# Side-chain substitutions in a minibinder against an Agrobacterium DUF4145 domain-containing protein

The target is a DUF4145 domain-containing protein from Agrobacterium.

Target sequence: MTAVAHNQYLGRSAEKVFPSPKTAHEDIPDVARNFLQQAFNVLHAPDAAAVMAGSAVDAMLKSKQYTEGSLYTRIDQALADGILTQGMAEWAHSVRLGSNRPRHSDAENPHVTPDEAKQSVEFAEALGNFLFVLTARIERGIAAAQPTG

Starting binder sequence: DSFAYRVAKRMVAAEEKEAYEGYYEKLKGMRAAKKAELAAVPKSKKNKKRRKKLRNQIEKIDTLMDGAKDDIEDEEEAIEALQ

Predicted structure:
């Protein structure tokens, strides 16, 4: 892993003067990747970013065949199946709740803070990396290590 | 950053580290098998091309193992930063 790729996962202090948006990884399925890319592009608008992060998480679970029921239920099903760890499921629920606030016009607290939006987008990226990018890297490496038959 | 947020990020990094460690161990086993295959091929002119191919495959696995080791180290750094 290069230092550039590592910096993309942890933010970009060196690029604050001339910001360039993060690019969603190509191994992430198209629908989820598109939502994640939009989330990266709109971090300056926290409500929009939080909604896009929630949509990305939703699409990631659908790509893993969790298509039935609410997002709440599908996160819990993925946890029960071992697709998500307990920590991931807790974080996914936090992202789900944050994405609901702007869409449901919560009278007490309808707007997502910049930090909350950043955390939601970081989780969506982390989930995409865990479910799709890490798996694809390992699969490609094992294939490259095997003799062709 | 809340405590729960940092705990969740740390747990994700720990799971990713474990996955890369399993990958590293699998590569190590594949490398060992390839080295045994090379050792079984006699050093002779008729085997020169086959032995070269096996050595190249071992070198490829070494490169992949170095990359897996870097991935493990990256996750260890992330875990440490989140304590």

Nothing here was measured in a laboratory: structures and outcomes alike are computed predictions.

## 1. Binder positions 26 and 27

The design p.Lys26Tyr/p.Leu27Ile ranks far worse than the starting binder, which remains the running best. Both positions lie in the binder's first helix. Tyr26 rests against target Ile142, as lysine did. Leu27 grazed target Gly141 and Ala145, whereas Ile27 grazes only Ala145. Such small contact changes do not explain so large a decline.

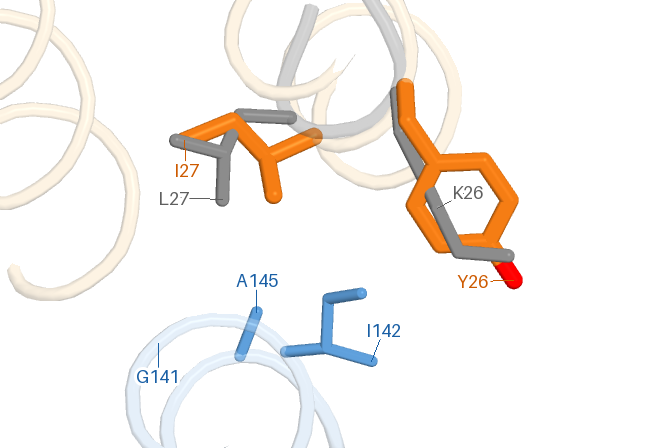
The substitutions p.Lys26Tyr/p.Leu27Ile near target Gly141, Ile142 and Ala145, with old side chains gray, new ones orange and target residues blue. These views use one predicted model apiece and draw its polar contacts as dashes; the description keeps to bonds found in a majority of the models.

## 2. Binder positions 15 and 20

With p.Glu15Gly/p.Tyr20Phe, the ranking is essentially unchanged, and the starting binder is kept. Glu15 lay against target Thr85 and Phe130, while glycine only brushes Phe130. Phe20 retains the tyrosine's contacts with target Leu134 and Ile138 but loses Arg137. The ring's nonpolar contacts may therefore matter more than its hydroxyl, although the two substitutions could offset each other.

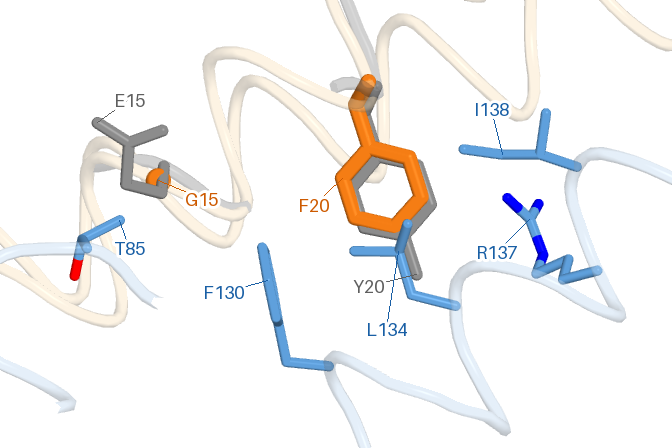
The substitutions p.Glu15Gly/p.Tyr20Phe with target Thr85, Phe130, Leu134, Arg137 and Ile138.

## 3. Binder positions 23 and 60

The calculation strongly disfavors p.Tyr23Ala/p.Lys60Phe and yields no reliable binding arrangement. In the running best, Tyr23 covers target Ile138, Gly141 and Ile142, while Lys60, in the binder's second helix, only skims target Ala144. Glycine leaves room on a helix surface for a large ring, and alanine could not fill that space. This is a plausible cause, though a contribution from Phe60 cannot be excluded.

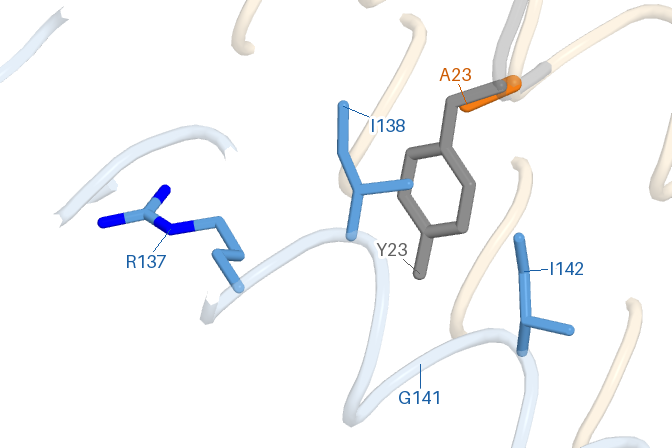
The substitution p.Tyr23Ala, laid onto the earlier design's pose, with target Arg137, Ile138, Gly141 and Ile142.

## 4. Binder positions 12, 23 and 57

The design p.Val12Ile/p.Tyr23Met/p.Gln57Tyr underperforms badly in silico, and its position on the target is uncertain. Val12 originally sits against target Met88 and Trp91, whereas Gln57 has no consistent partner on the target. Methionine at 23 is hydrophobic but lacks the flat ring that spanned target Ile138 to Ile142. That loss may matter, but it cannot be separated from the other substitutions.

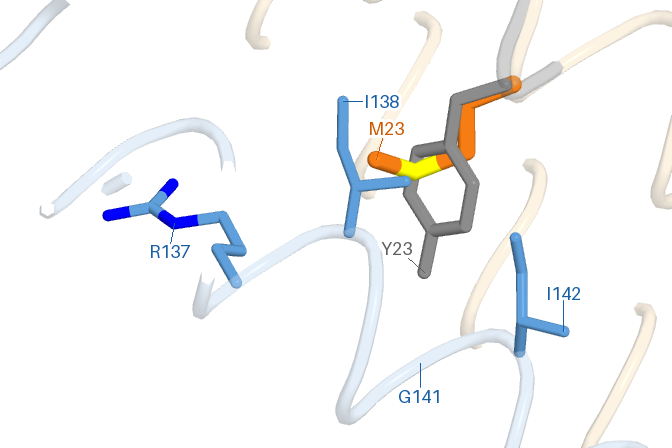
The substitution p.Tyr23Met, laid onto the earlier design's pose, with target Arg137, Ile138, Gly141 and Ile142.

## 5. Binder positions 16, 26 and 60

Combining p.Glu16Asp/p.Lys26Leu/p.Lys60Met is expected to reduce affinity sharply, and no dependable complex emerges. In the running best, Glu16 lies against target Phe130 and Leu134. Aspartate is one methylene shorter, which could cost nonpolar contact and bring the charge nearer this hydrophobic patch. The design also replaces the lysines beside target Ile142 and Ala144, so the cause remains open.

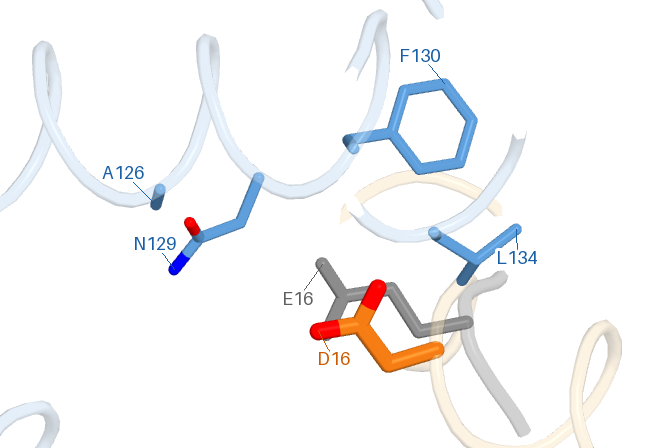
The substitution p.Glu16Asp, laid onto the earlier design's pose, with target Ala126, Asn129, Phe130 and Leu134.

## 6. Binder positions 61 and 71

The pair p.Ile61Phe/p.Asp71Phe ranks far below the running best and cannot be placed on the target with confidence. Both positions belong to the second helix, where Ile61 touched target Ala145 and Asp71 formed a salt bridge with target Arg137. Phenylalanine cannot supply that charge pairing, and a ring at 61 may be too bulky. Either could account for the result.

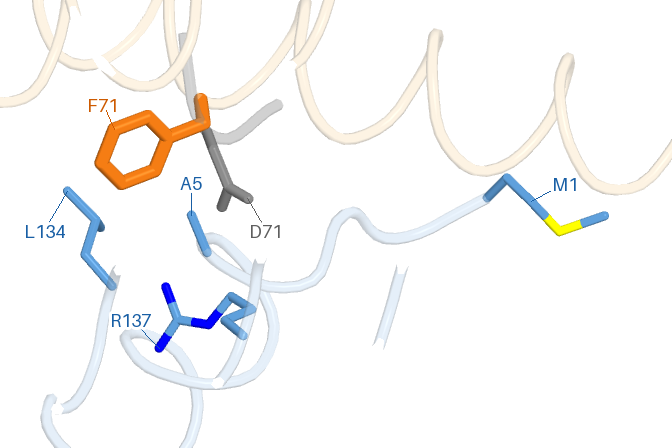
The substitution p.Asp71Phe with target Met1, Ala5, Leu134 and Arg137.

## 7. Binder positions 30 and 77

Under p.Met30Gln/p.Glu77Arg, the modelled interface deteriorates markedly. Gln30 keeps methionine's contacts with target Ala145 and Gln146, and neither residue at 77 steadily touches the target. The losses appear elsewhere: binder Tyr20 leaves target Arg137 and Ile138, and binder Leu64 leaves target Ala144. The more polar side chain or the charge reversal may have shifted the helices.

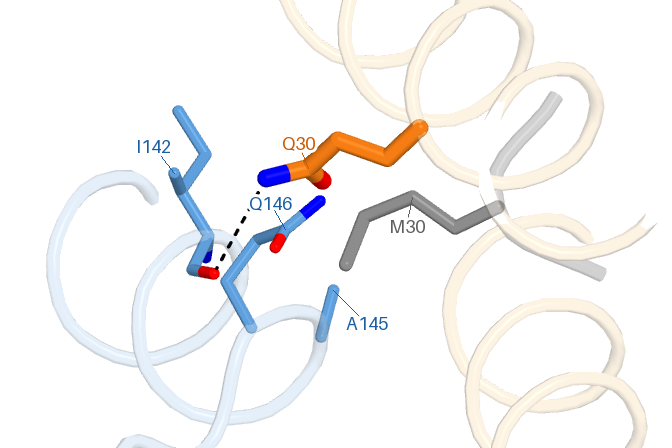
The substitution p.Met30Gln with target Ile142, Ala145 and Gln146.

## 8. Binder positions 23, 26 and 74

The design p.Tyr23Ala/p.Lys26Arg/p.Asp74Asn is heavily disfavored by the calculation, leaving the binding geometry unresolved. Arginine preserves the charge of Lys26, which rested on target Ile142, and Asp74 had no stable target contact. Removing the Tyr23 ring from target Ile138, Gly141 and Ile142 is thus the likeliest cause, especially as design 3 shares that substitution and outcome.

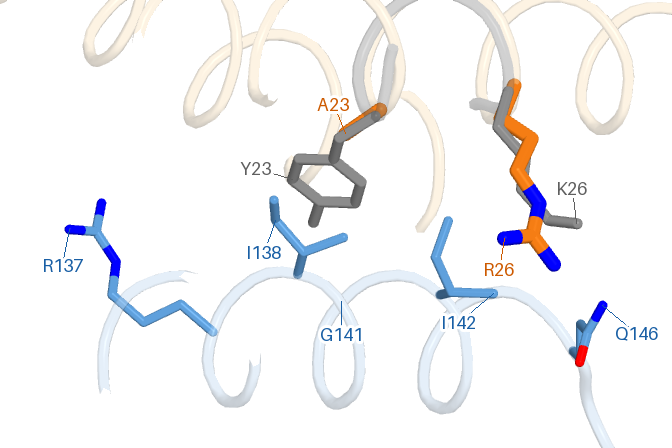
The substitutions p.Tyr23Ala/p.Lys26Arg with target Arg137, Ile138, Gly141, Ile142 and Gln146.

## 9. Binder positions 9, 12 and 30

A steep fall in predicted affinity follows p.Lys9Gly/p.Val12Ala/p.Met30Thr, with no trustworthy model of the complex. Lys9 lay along target Trp91 and formed a salt bridge with target Glu122, and glycine can do neither. Alanine offers target Met88 and Trp91 less surface than valine did, and threonine has less reach than methionine toward target Ala145 and Gln146. Both ends of the interface probably suffer.

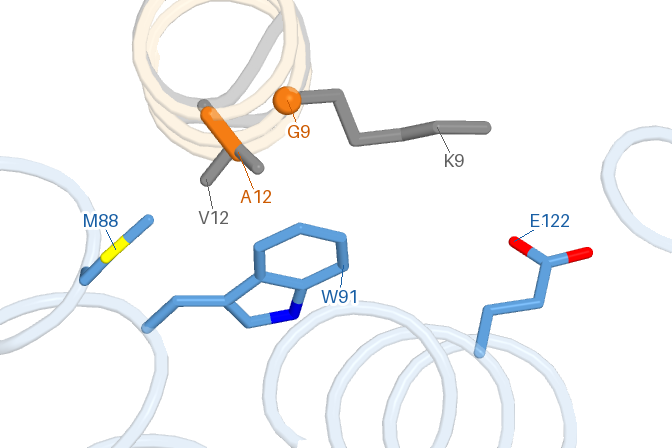
The substitutions p.Lys9Gly/p.Val12Ala, laid onto the earlier design's pose, with target Met88, Trp91 and Glu122.

## 10. Binder positions 15, 19 and 60

The design p.Glu15Asp/p.Ala19Gly/p.Lys60Ala ranks much worse and has no well-defined placement. It shortens side chains that met target Thr85 and Phe130 (Glu15), Leu134 (Ala19) and, marginally, Ala144 (Lys60). Since design 2 tolerated glycine at 15, lost reach there is an unlikely explanation on its own. Aspartate and glycine both favor helices less than the residues they replace, so together they may loosen the first helix.

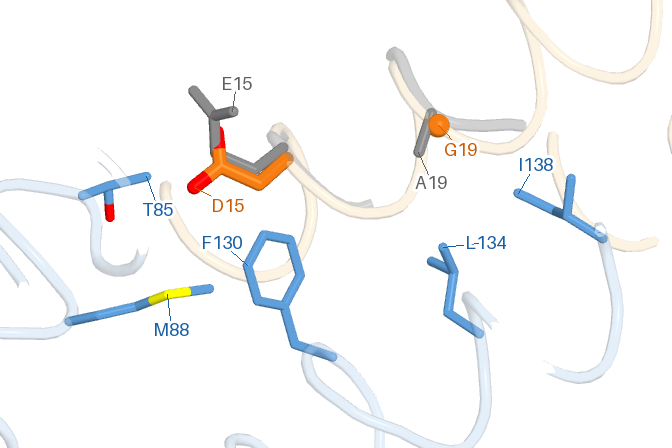
The substitutions p.Glu15Asp/p.Ala19Gly, laid onto the earlier design's pose, with target Thr85, Met88, Phe130, Leu134 and Ile138.

## 11. Binder positions 11 and 19

In silico, p.Met11Thr/p.Ala19Gly underperforms the running best, still the starting binder. Met11 covered target Gly87, whereas threonine merely grazes Trp91. Gly19 only brushes target Leu134 and Ile138, where alanine sat against Leu134. Binder Val12 and Glu15 gain target Ala126 and Met88, respectively, but binder Glu16 loses Leu134 and Tyr20 loses Ile138. Thinner coverage of this hydrophobic patch may outweigh the gains.

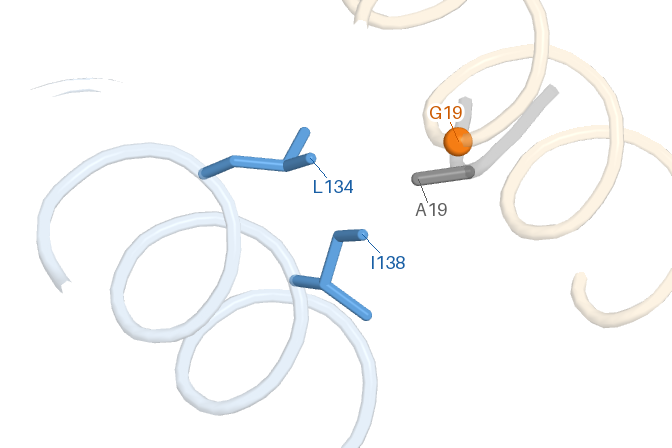
The substitution p.Ala19Gly with target Leu134 and Ile138.

## 12. Binder positions 12 and 19

The design p.Val12Leu/p.Ala19Ile is expected to enhance affinity and becomes the running best, so both substitutions are carried forward. Leu12 keeps target Met88 and exchanges Trp91 for Ala126 and Phe130. Ile19 retains alanine's contact with target Leu134 and also reaches Phe130. Larger aliphatic side chains thus converge on the target's phenylalanine and plausibly bury it better, though their separate contributions are unknown.

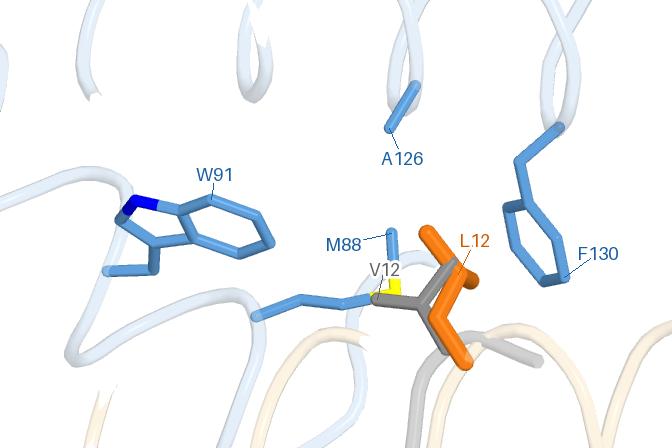
The substitution p.Val12Leu with target Met88, Trp91, Ala126 and Phe130.

## 13. Binder positions 8 and 23

Against this new running best, p.Ala8Ser/p.Tyr23Phe ranks far worse. Ser8 still touches target Trp91, and Phe23 still covers target Ile138, Gly141 and Ile142. Elsewhere, binder Met11 gains target Gly87, while binder Tyr20 loses Ile138 and Leu64 loses Ala144. Adding a hydroxyl at 8 or removing one at 23 may disturb the fit, but the unchanged local contacts do not show how.

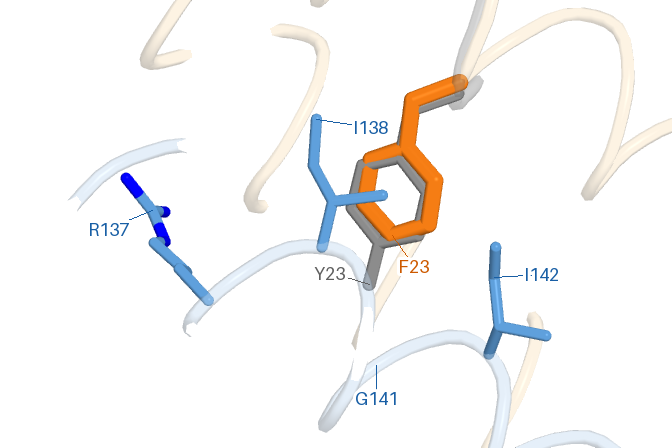
The substitution p.Tyr23Phe with target Arg137, Ile138, Gly141 and Ile142.

## 14. Binder positions 5, 12 and 30

With p.Tyr5Leu/p.Leu12Val/p.Met30Tyr, the modelled interface improves, and this design becomes the running best. Leu5 gives up tyrosine's hydrogen bond to target Glu122, keeps Trp91 and Gln119, and adds Ser94 and Val95. The restored Val12 trades target Ala126 and Phe130 for Gly87 and Trp91 while keeping Met88. Tyr30 retains target Ala145 and Gln146, reaches Ile142, and forms a hydrogen bond with Gln146.

Binder Ala8 and Met11 also gain target Glu90 and Gln86, respectively, although binder Glu15 loses Phe130 and Asp1 approaches the like-charged target Glu122. Broader packing at both ends of the first helix probably outweighs these costs, but no single substitution can be credited. Leu5, Val12 and Tyr30 go forward alongside Ile19.

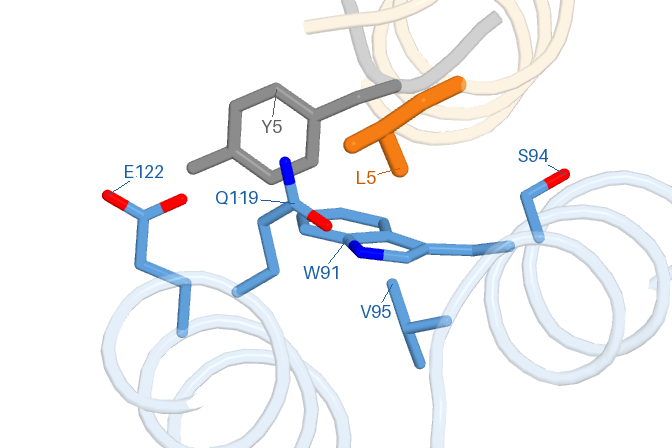
The substitution p.Tyr5Leu with target Trp91, Ser94, Val95, Gln119 and Glu122.

## 15. Binder positions 34 and 67

The calculation shows no clear preference for or against p.Lys34Arg/p.Gly67Asn, and neither substitution is retained. Arg34 meets target Pro147 as lysine did, consistent with either long, basic side chain serving at this edge. Asn67 loses glycine's faint contact with target Arg137, which apparently contributes little.

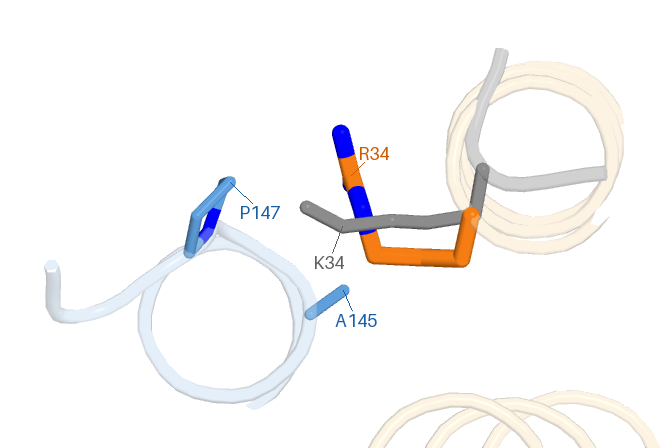
The substitution p.Lys34Arg with target Ala145 and Pro147.

## 16. Binder positions 1, 8 and 12

The design p.Asp1Glu/p.Ala8Lys/p.Val12Asn is predicted to reduce affinity greatly. Glu1 no longer sits near target Glu122, which should relieve repulsion. However, Lys8 loses target Glu90 and Asn12 loses Gly87 and Met88, leaving both with only Trp91. Binder Leu5 shifts from target Trp91, Ser94 and Val95 toward Phe123. A long, charged residue and a polar amide probably fit poorly where compact nonpolar side chains surrounded the tryptophan.

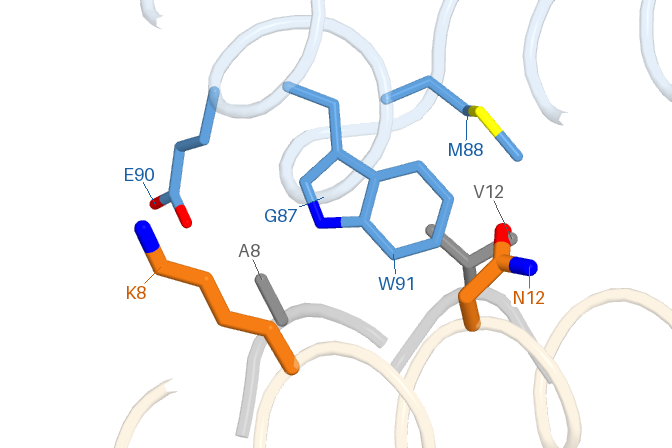
The substitutions p.Ala8Lys/p.Val12Asn with target Gly87, Met88, Glu90 and Trp91.

## 17. Binder positions 11 and 23

The pair p.Met11Ala/p.Tyr23Phe falls far behind the running best in silico, without a credible bound orientation. Met11 stretched across target Gln86, Gly87 and Glu90, a span too wide for alanine. Phenylalanine keeps the ring that lay over target Ile138, Gly141 and Ile142, yet it ranks poorly here as in design 13. The Tyr23 hydroxyl may matter, although no hydrogen bond to the target explains why.

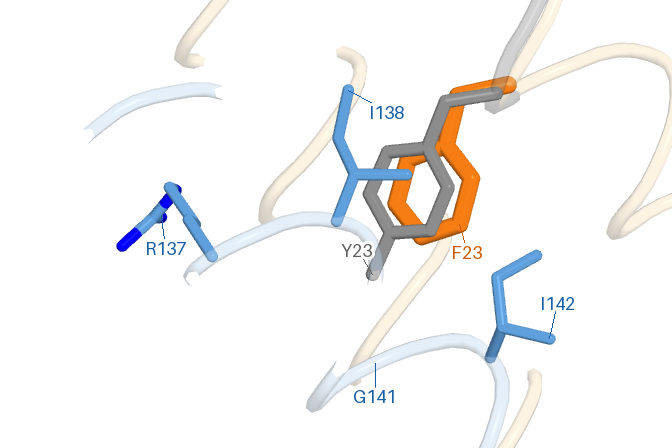
The substitution p.Tyr23Phe, laid onto the earlier design's pose, with target Arg137, Ile138, Gly141 and Ile142.

## 18. Binder positions 27 and 67

The calculation strongly disfavors p.Leu27Asn/p.Gly67Glu, and the binder's placement is again uncertain. Leu27 only skimmed target Gly141 and Ala145, and Gly67 only skimmed Arg137, so direct contacts explain little. Glutamate could in principle pair with the arginine, but no benefit is evident. Because design 15 tolerated asparagine at 67, one inference is that Leu27 supports the binder's own fold, though Glu67 may also be responsible.

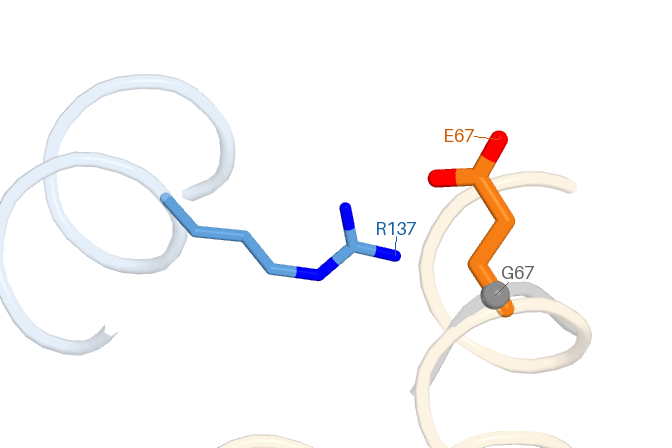
The substitution p.Gly67Glu, laid onto the earlier design's pose, with target Arg137.

## What the predictions favor

The best overall is design 14, which differs from the start by p.Tyr5Leu/p.Ala19Ile/p.Met30Tyr. It ranks far better than the starting binder, and its interface is modelled with confidence.

Final binder sequence: DSFALRVAKRMVAAEEKEIYEGYYEKLKGYRAAKKAELAAVPKSKKNKKRRKKLRNQIEKIDTLMDGAKDDIEDEEEAIEALQ

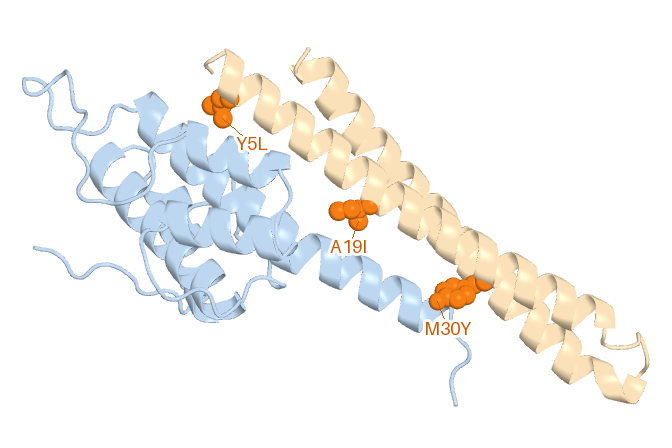
The final complex, with the target pale blue, the binder pale orange and the side chains that differ from the start as orange spheres.

The predictions favor a long helix that lays nonpolar side chains along the target. Around target Trp91, this means leucine at binder position 5, a small alanine at 8, a long methionine at 11, and valine or leucine at 12. Target Phe130, Leu134 and Ile138 are best served by isoleucine at binder position 19 and an aromatic ring at 20. Tyrosine is favored at 23, over target Ile138, Gly141 and Ile142, and at 30, where it combines packing with a hydrogen bond to target Gln146.

From the second helix, binder Ile61 and Leu64 cover target Gly141, Ala144 and Ala145. Salt bridges from binder Lys9 to target Glu122 and from binder Asp71 to target Arg137 complete the modelled interface, while binder positions 15 and 34 allow some variation.

The predictions argue against replacing binder Tyr23, even with phenylalanine, and against glycine at 19, shorter side chains at 11, polar residues at 8 or 12, and loss of either salt bridge. Designs that alter Lys26, Leu27 or Lys60 also rank poorly despite those residues' modest contacts. Every substitution was assessed alongside others, so these preferences are inferences from combinations.